# A nanobody against the helical face of a DUF1845 protein

The nanobody covered a largely helical surface of a DUF1845 domain-containing protein, where nonpolar side chains lay among charged and polar ones.

Target sequence: MAEASAPVKPARLEISRPVFERTFKINSEQAIRVIRKSYDRLIKSLYAIDVILRIVGQEQAIDEIEAIVSKMIADCAEQLQQEKARLEKLKADNGITETPTYTHPTEFVAKIASPQIAQFVELIRLLDQLMIVMDTLWLCQVIDNKHCVEARYHWQQRLQRLANRIVTIERQAHRAAYAQGHGEEVRLARQESGLQDEPESISEDESVADESYSAKQADEARST

Starting binder: EVQLVESGGGLVQPGGSLTLSCAASGSSISNYILAWYRQAPGKKRELVAGITSDGITGYMDSVKGRFTISRDNAKNSVYLQMNSLRAEDTAVYYCAAYEFSSGYVRSYWGQGTLVTVSS

A model of the two together, with the target as the first chain:
């Protein structure tokens, strides 16, 4: 629909879809940044990947790619849990029983419309928990400021890298569906999931998070 | 188009180690998602490990901490280091690569290499 004579575009069919709605208190700036920068785009992309690949009739390929993505999210969650357990032991070995309060916590309302979304929401929650333990150790002078700043940045960046990779996979699937002549079906599916149609020239991979987020994270990490 | 050839399978005792290799030819796989699968007799093929072009990995639960997937884009290859092998790891192991091509996701598969873990 490139011409001015295009018909009314908002005649999208409303579809009833199951959703869990969950609310969490998020304390750490690093988890808040992941929510602010990545979550909305990622959730739409996770949903759209499933819808787009089913439109082009590649159910086995989508199952395989979703399984790989699910294992990547689960692996990241296990690594967060392992680091948290290590730091909790260090906290206990130093006799620390207190947890700090935060001056500007946020309420995170997650709409869980797929298993992979539920997995990533858990990553955000785990990141917050890890940051709280790390901040506790820093405030109690068990870990120094340089190591704390670098560790916070490392873990925030890991979640953002994973989110950006998933978004890139969605864009690749979108381009493939357009080349196959499924462009209108894909456009409607992306509209249903809340993604904006890309400009006509979709030759560029807009996975900019590795550069943009890294620079922003480094600046913000220094200011703590 | 890409052809994948696995090697490195064999007979090994429980607790032993093997390195599986998968060499790609025809085209560069540097931008592909790569994975190892395995299929034991009488069972469905299952995902063992996957790796993105920029190195993000994921593993099935039973191999975490024992297996490591890696890629070497200069050699156009993907590897699976298998340590602390158990009898239940006995299977044919397959290398897979996923390309987003015009019109669809294209998957490429190797012929498989047999790993037998037996005392």
């Amino acid at each position: 629909m490139a011409e001015a004579s295009a018909p009314v575009k908002p005649a999208r069919l409303e579809i009833s879809r199951p959703v869990f709605e969950r609310t969490f208190k998020i304390n750490s700036e690093q988890a808040i940044r992941v929510i602010r920068k990545s979550y909305d785009r990622l959730i739409k992309s996770l949903y759209a990947i499933d819808v787009i690949l089913r439109i082009v009739g590649q159910e086995q390929a989508i199952d395989e790619i979703e399984a790989i993505v699910s294992k990547m999210i689960a692996d990241c969650a296990e690594q967060l849990q392992q680091e948290k357990a290590r730091l909790e032991k260090l906290k206990a070995d130093n006799g620390i029983t207190e947890t700090p309060t935060y001056t500007h916590p946020t309420e995170f309302v997650a709409k869980i419309a797929s298993p992979q979304i539920a997995q990533f929401v858990e990553l955000i929650r785990l990141l917050d928990q890890l940051m709280i333990v790390m901040d506790t150790l820093w405030l109690c002078q068990v870990i120094d400021n340089k190591h704390c700043v670098e560790a916070r940045y490392h873990w925030q960046q890991r979640l953002q890298r994973l989110a950006n990779r998933i978004v890139t996979i969605e864009r690749q699937a979108h381009r493939a569906a357009y080349a196959q002549g499924h462009g209108e079906e894909v456009r409607l599916a992306r509209q249903e999931s809340g993604l904006q149609d890309e400009p006509e020239s979709i030759s560029e991979d807009e996975s900019v998070a590795d550069e943009s987020y890294s620079a922003k994270q480094a600046d913000e990490a220094r200011s703590t | 188009e890409v052809q994948l050839v696995e090697s490195g399978g064999g007979l090994v005792q429980p607790g032993g180690s093997l390195t599986l290799s998968c060499a790609a030819s025809g085209s560069s796989i540097s931008n592909y998602i790569l994975a190892w699968y395995r299929q034991a007799p009488g069972k469905k093929r299952e995902l063992v490990a996957g790796i993105t072009s920029d190195g993000i990995t994921g593993y099935m639960d039973s191999v975490k901490g024992r297996f490591t997937i890696s890629r070497d884009n200069a050699k156009n290859s993907v590897y699976l280091q298998m340590n602390s092998l158990r009898a239940e790891d006995t299977a044919v192991y397959y290398c897979a690569a996923y390309e987003f091509s015009s019109g669809y996701v294209r998957s490429y598969w190797g012929q498989g290499t047999l790993v037998t873990v037996s005392s």

All structures and outcomes were computed, and none was confirmed by experiment. Numbering is sequential along each chain and follows no antibody scheme. Each trial mutated the reference, meaning the best binder so far, which stayed in place unless a variant surpassed it.

## Trial 1: I33F and G58L

Ile33 in CDR1 rested against target Ile68 and Ile169, while Gly58 in CDR2 grazed target Lys71, Met72 and Asp75. The mutations brought a large predicted loss. No reliable pose emerged, perhaps because the larger side chains crowded the helices.

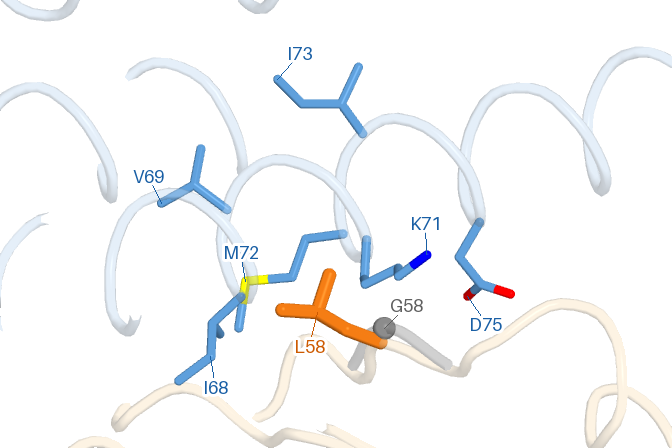
G58L is overlaid on the reference pose, with the old residue gray, the new orange, and target residues including Lys71, Met72 and Asp75 blue. Here and below, any dashes link polar atoms that lie close in one sampled model; some don't hold up in repeat predictions, and the text doesn't count them.

## Trial 2: Y59W and F100Y

Tyr59 in CDR2 brushed target Lys71 and Asp75, and Phe100 in CDR3 lay against target Ile65, Gln172 and Ala173. The predicted loss was large. Placement became uncertain, possibly reflecting the bulkier indole or a hydroxyl added to a mostly nonpolar patch.

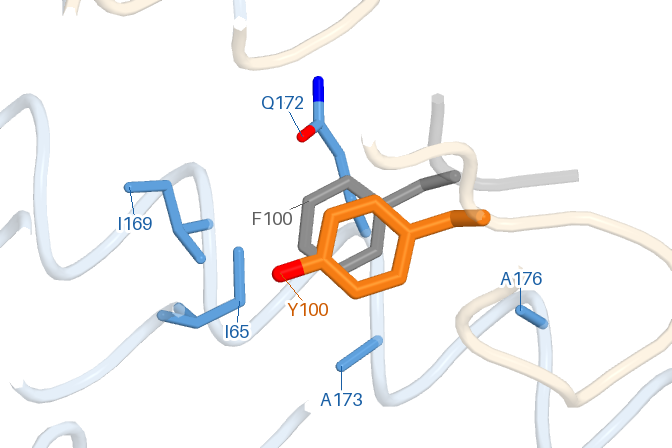
F100Y is shown with target Ile65, Gln172 and Ala173.

## Trial 3: D54G and I56F

In CDR2, Asp54 formed salt bridges with target Arg161 and Arg165, and Ile56 contacted both, along with target Met72 and Leu162. A predicted loss followed. Phe56 kept the same partners and binder Ser53 gained a hydrogen bond to Arg165, but Gly54 could form no salt bridges, a plausible cost.

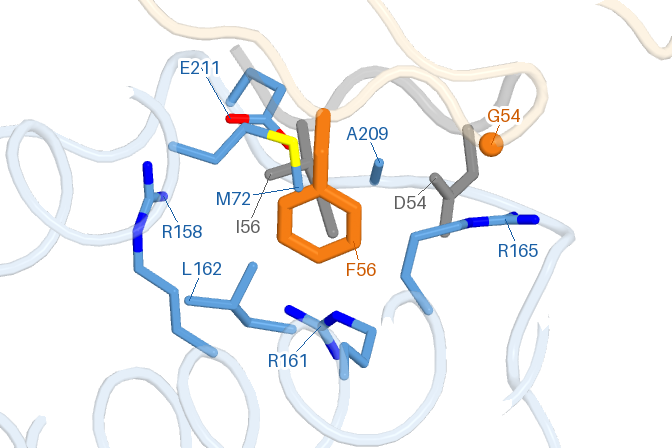
I56F and D54G appear with target Met72, Arg161, Leu162 and Arg165.

## Trial 4: G103Q and V105H

The CDR3 residues Gly103 and Val105 made backbone hydrogen bonds to target Gln180 and Gln58, respectively, and Val105 also met target Ala61. Replacing them caused a large predicted loss. The variant had no dependable pose, and histidine may have fitted poorly in valine's place.

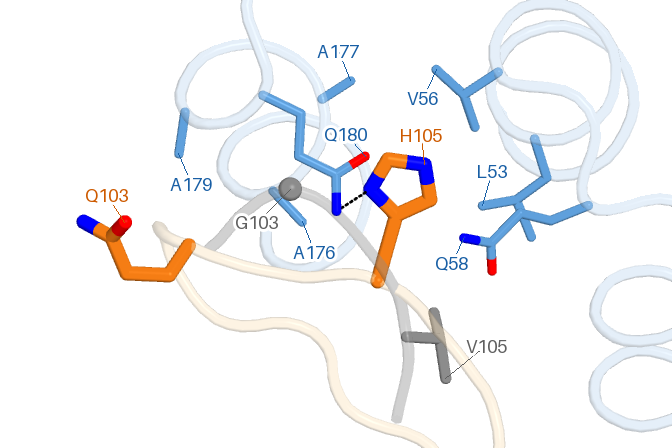
V105H and G103Q are drawn with target Leu53, Gln58 and Gln180.

## Trial 5: Y59Q and V105N

Tyr59 skimmed target Lys71 and Asp75, while Val105 engaged target Gln58 and Ala61. This pair suffered a large predicted loss. No trustworthy complex resulted, conceivably because position 105 needed a nonpolar side chain.

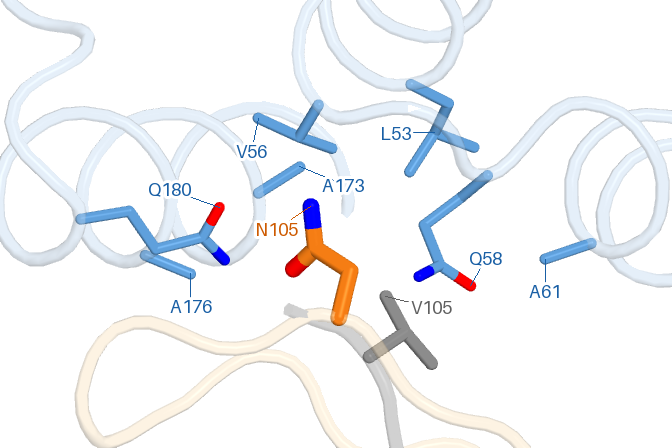
V105N appears with target Leu53, Gln58 and Ala61.

## Trial 6: G58D and F100N

Gly58 sat near target Asp75, and Phe100 covered target Ile65 and Ala173. The result was a large predicted loss. With the pose unresolved, charge repulsion and lost nonpolar contact both remained possible causes.

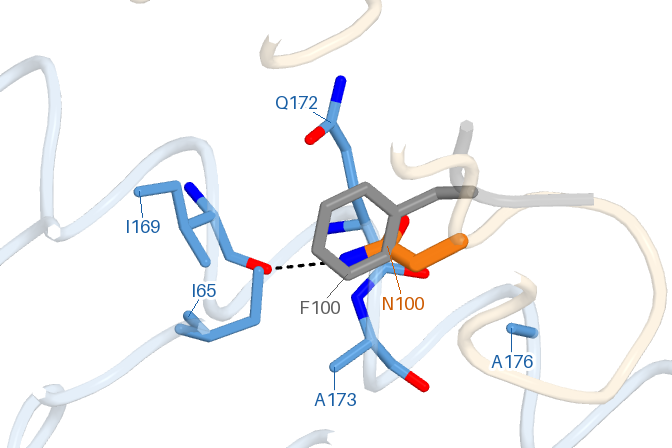
F100N is shown with target Ile65, Gln172 and Ala173.

## Trial 7: S53I and V105P

Ser53 in CDR2 just reached target Arg165, and Val105 made its backbone bond to target Gln58. A large predicted loss ensued. The binder could not be placed reliably; proline, lacking an amide hydrogen, may have disrupted backbone bonding.

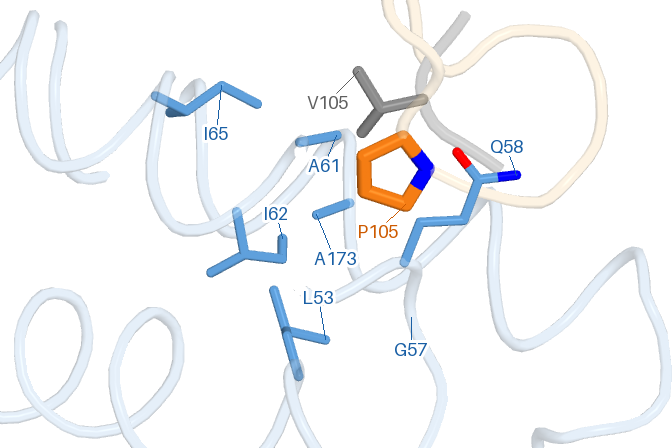
V105P is drawn with target Leu53, Gln58 and Ala61.

## Trial 8: G50Q and G103H

Gly50 in CDR2 lightly touched target Ile68 and Met72, while Gly103 bonded to target Gln180. Adding side chains produced a large predicted loss. The pose was uncertain, perhaps because position 50 had little room.

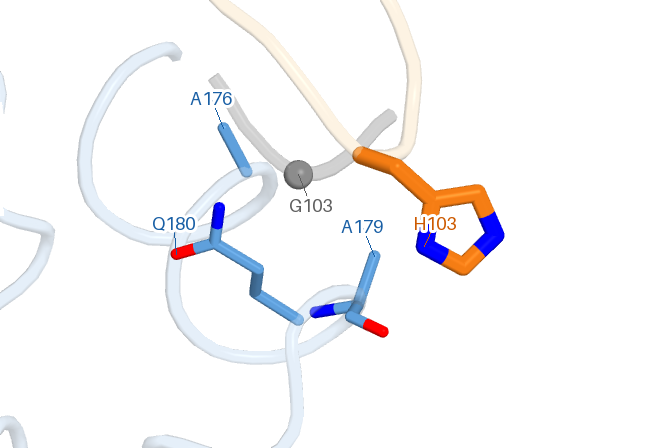
G103H is overlaid on the reference pose with target Ala176, Ala179 and Gln180.

## Trial 9: G50L and G103F

The same glycines, one near target Ile68 and Met72 and the other at target Gln180, received nonpolar side chains. Again the predicted loss was large. No convincing pose formed, suggesting that size mattered more than polarity at one or both sites.

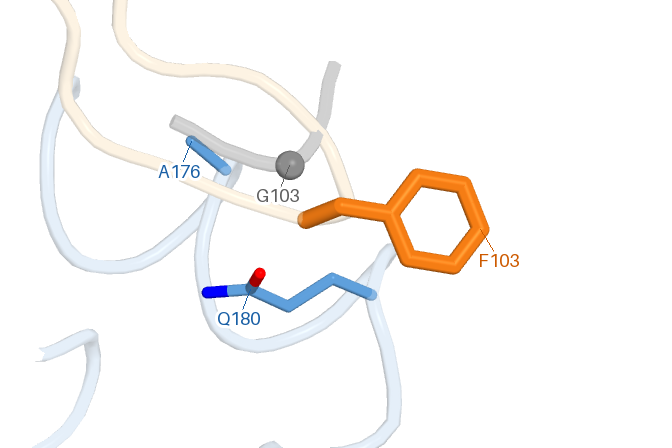
G103F appears with target Ala176 and Gln180.

## Trial 10: Y59T and Y98D

Tyr59 bordered target Lys71 and Asp75; Tyr98 in CDR3 hydrogen-bonded to target Glu64 and leaned on target Ile68. The variant showed a large predicted loss. Its placement was unreliable, although repulsion between Asp98 and Glu64 offered one possible explanation.

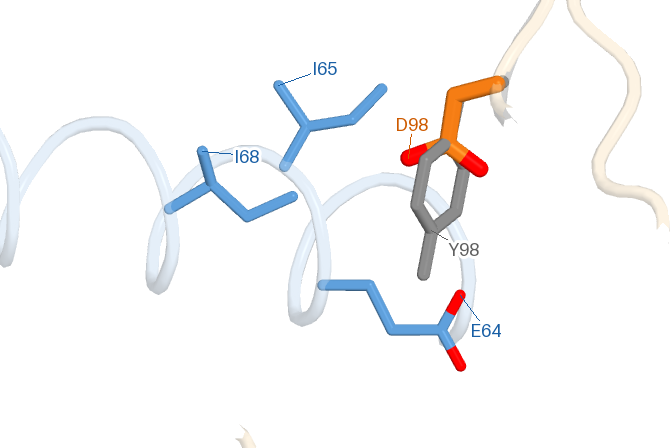
Y98D is overlaid on the reference pose with target Glu64, Ile65 and Ile68.

## Trial 11: Y98L and Y104D

Tyr98 contacted target Glu64 and Ile68, and Tyr104, also in CDR3, lay against target Gln58. Exchanging both tyrosines led to a large predicted loss. No dependable pose showed whether leucine's shape or aspartate's charge was responsible.

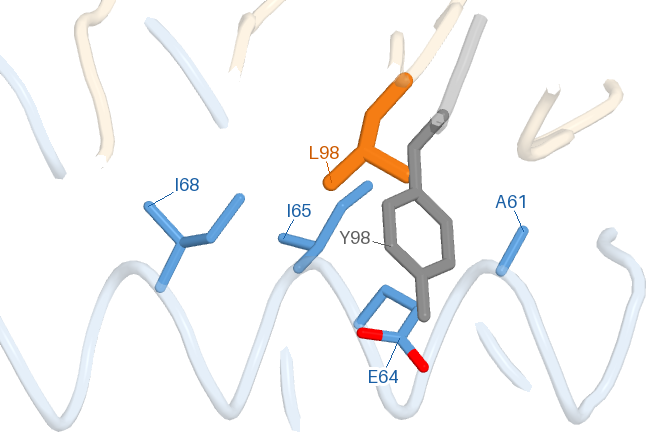
Y98L is shown with target Glu64, Ile65 and Ile68.

## Trial 12: G103S and V105I

Gly103 and Val105 held target Gln180 and Gln58 through backbone bonds. Predicted binding was essentially unchanged. Both new residues made only light contacts and binder Phe100 left target Ala173, but a new hydrogen bond from binder Ser53 to target Arg165 may have compensated.

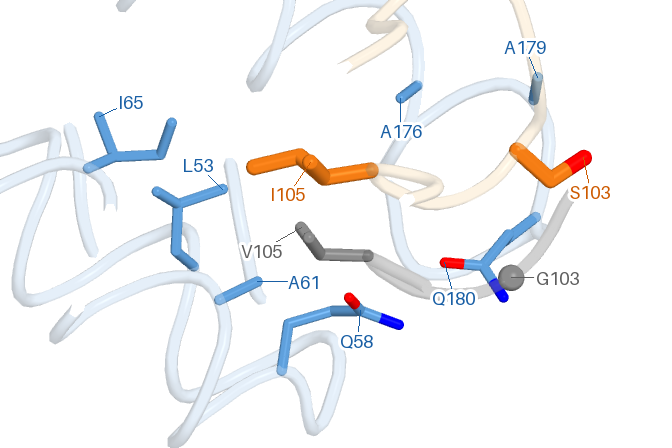
V105I and G103S appear with target Leu53, Gln58, Ala61 and Gln180.

## Trial 13: I56G and Y104G

Ile56 nestled among target Met72, Arg161, Leu162 and Arg165, while Tyr104 met target Gln58. The mutations gave a large predicted gain, and the variant became the reference.

Gly56 only grazed Arg165, and Gly104 brushed target Gln180. Binder Asn31 gained a backbone hydrogen bond to target Gln172, while binder Thr52 lost its packing against Arg165. These contacts hardly explained the gain; less bulk or greater backbone freedom may have let the loops settle better.

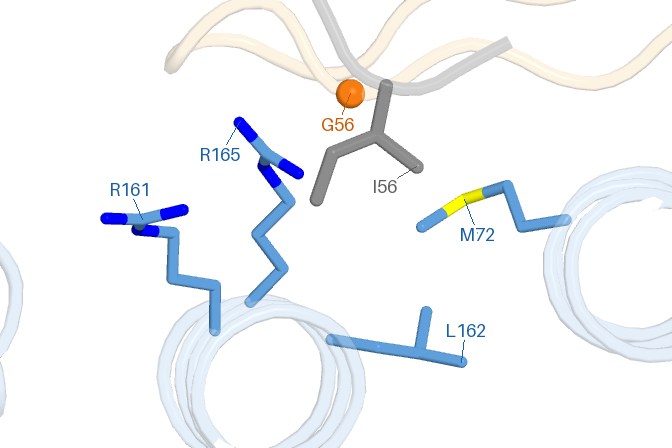
I56G is drawn with target Met72, Arg161, Leu162 and Arg165.

## Trial 14: G58S and Y59N

In the new reference, Gly58 skimmed target Lys71, Met72 and Asp75, and Tyr59 made a backbone hydrogen bond to Asp75. The outcome was a predicted loss. Ser58 pressed against Lys71 and Met72, and Asn59 kept the bond. Binder Asp61 gained a salt bridge to Lys71 but approached Asp75, while binder Lys64 neared Lys71. These like-charge pairings, with lost contact between binder Leu47 and target Ala67, may have outweighed the additions.

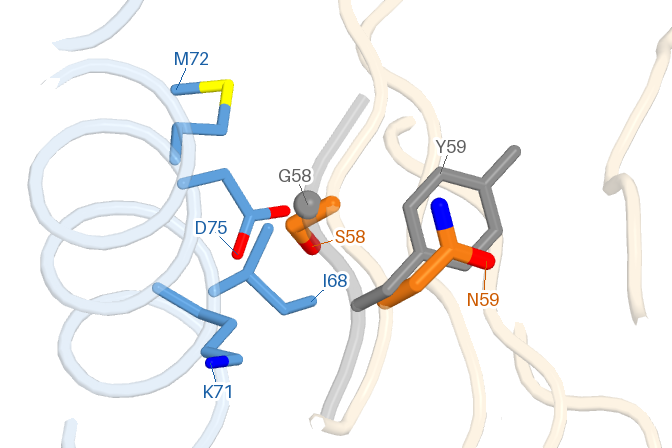
G58S and Y59N appear with target Ile68, Lys71, Met72 and Asp75.

## Trial 15: Y98I and G103R

Tyr98 now touched target Ala61, Ile65 and Ile68 and hydrogen-bonded to target Glu64; Gly103 still bonded to target Gln180. A predicted gain made this variant the reference.

Ile98 lay against Glu64 and Ile65, and Arg103 preserved the backbone bond, so glycine was not required there. Binder Ser53, Asp54 and Ser107 gained hydrogen bonds to target Gln172, Arg165 and Gln58, respectively, although binder Ile33 lost contact with Ile65. The benefit may have come from this broader adjustment, and neither mutation could be credited alone.

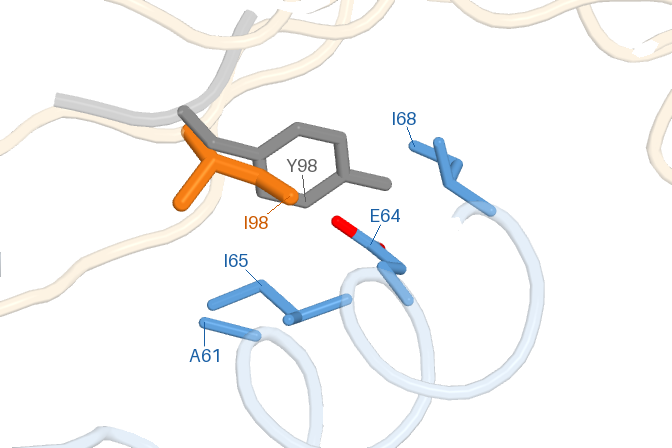
Y98I is shown with target Ala61, Glu64, Ile65 and Ile68.

## Trial 16: Y59A and F100V

Tyr59 bonded to target Asp75, and Phe100 spanned target Ile65, Gln172 and Ala173. Shrinking both incurred a predicted loss. Ala59 lost the bond, Val100 no longer reached Ile65, and binder Asn31, Ser53 and Asp54 lost hydrogen bonds, suggesting a general loosening.

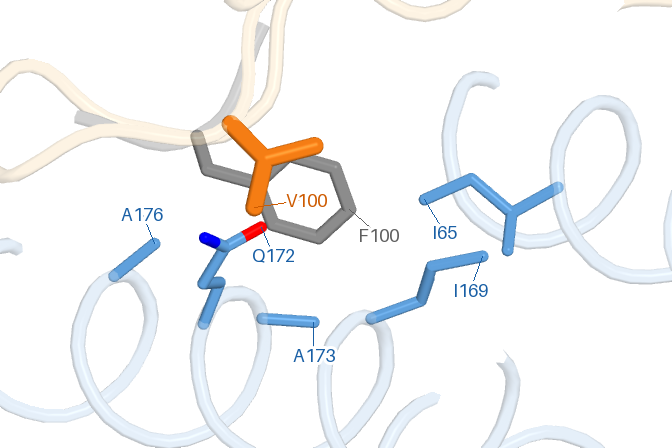
F100V appears with target Ile65, Gln172 and Ala173.

## Trial 17: I33E and S102G

Ile33 rested on target Ile68 and Ile169, and Ser102 in CDR3 on target Ala179. The predicted loss was large. Both replacements made only glancing contacts, and the same hydrogen bonds of binder Asn31, Ser53 and Asp54 disappeared. A carboxylate probably suited the isoleucine patch poorly, although its effect was not isolated.

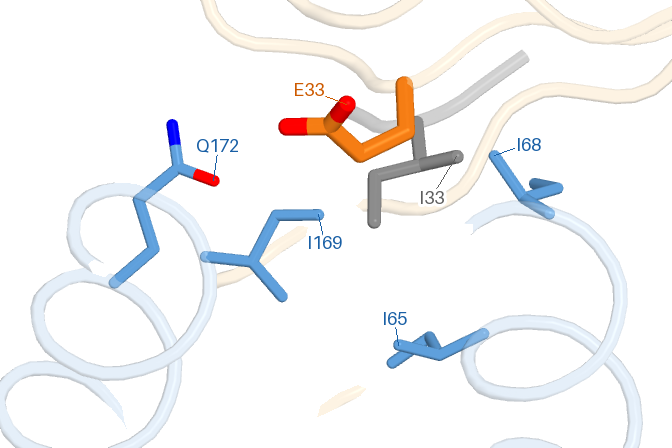
I33E is drawn with target Ile65, Ile68, Ile169 and Gln172.

## The design with I56G, Y98I, G103R and Y104G

The best design came from trial 15 and included the mutations of trial 13, for a large predicted gain over the start.

Final binder: EVQLVESGGGLVQPGGSLTLSCAASGSSISNYILAWYRQAPGKKRELVAGITSDGGTGYMDSVKGRFTISRDNAKNSVYLQMNSLRAEDTAVYYCAAIEFSSRGVRSYWGQGTLVTVSS

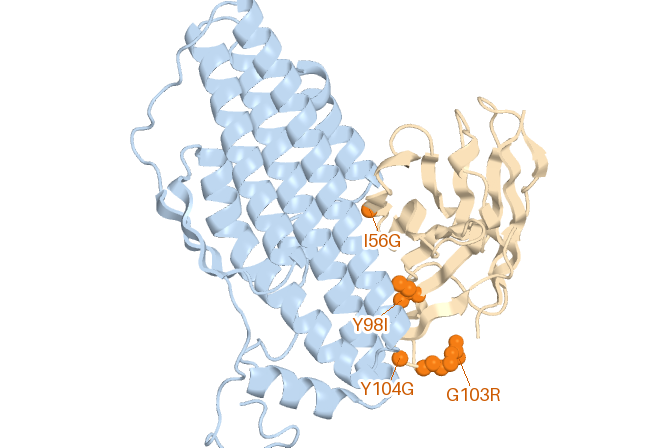
The final complex shows the target pale blue, the binder pale orange, and side chains differing from the start as orange spheres.

The predictions favored nonpolar side chains over the target's Ile65, Ile68 and Ile169, supplied by binder Ile33, Leu47, Ile98 and Phe100. Around them, complementary charges joined binder Asp54 to target Arg165 and binder Lys64 to target Asp75 and Glu78. Backbone hydrogen bonds tied binder Tyr59 to target Asp75, binder Arg103 to target Gln180, and binder Val105 to target Val56 and Gln58.

They also favored glycines at binder positions 56 and 104 together, retained glycines at 50 and 58, and valine or isoleucine at 105. Because every mutation came paired, single-position preferences remain inferences. With that caution, the predictions argued against acidic residues at binder positions 33 and 98, added bulk at 50 and 58, polar residues or proline at 105, and replacing Phe100.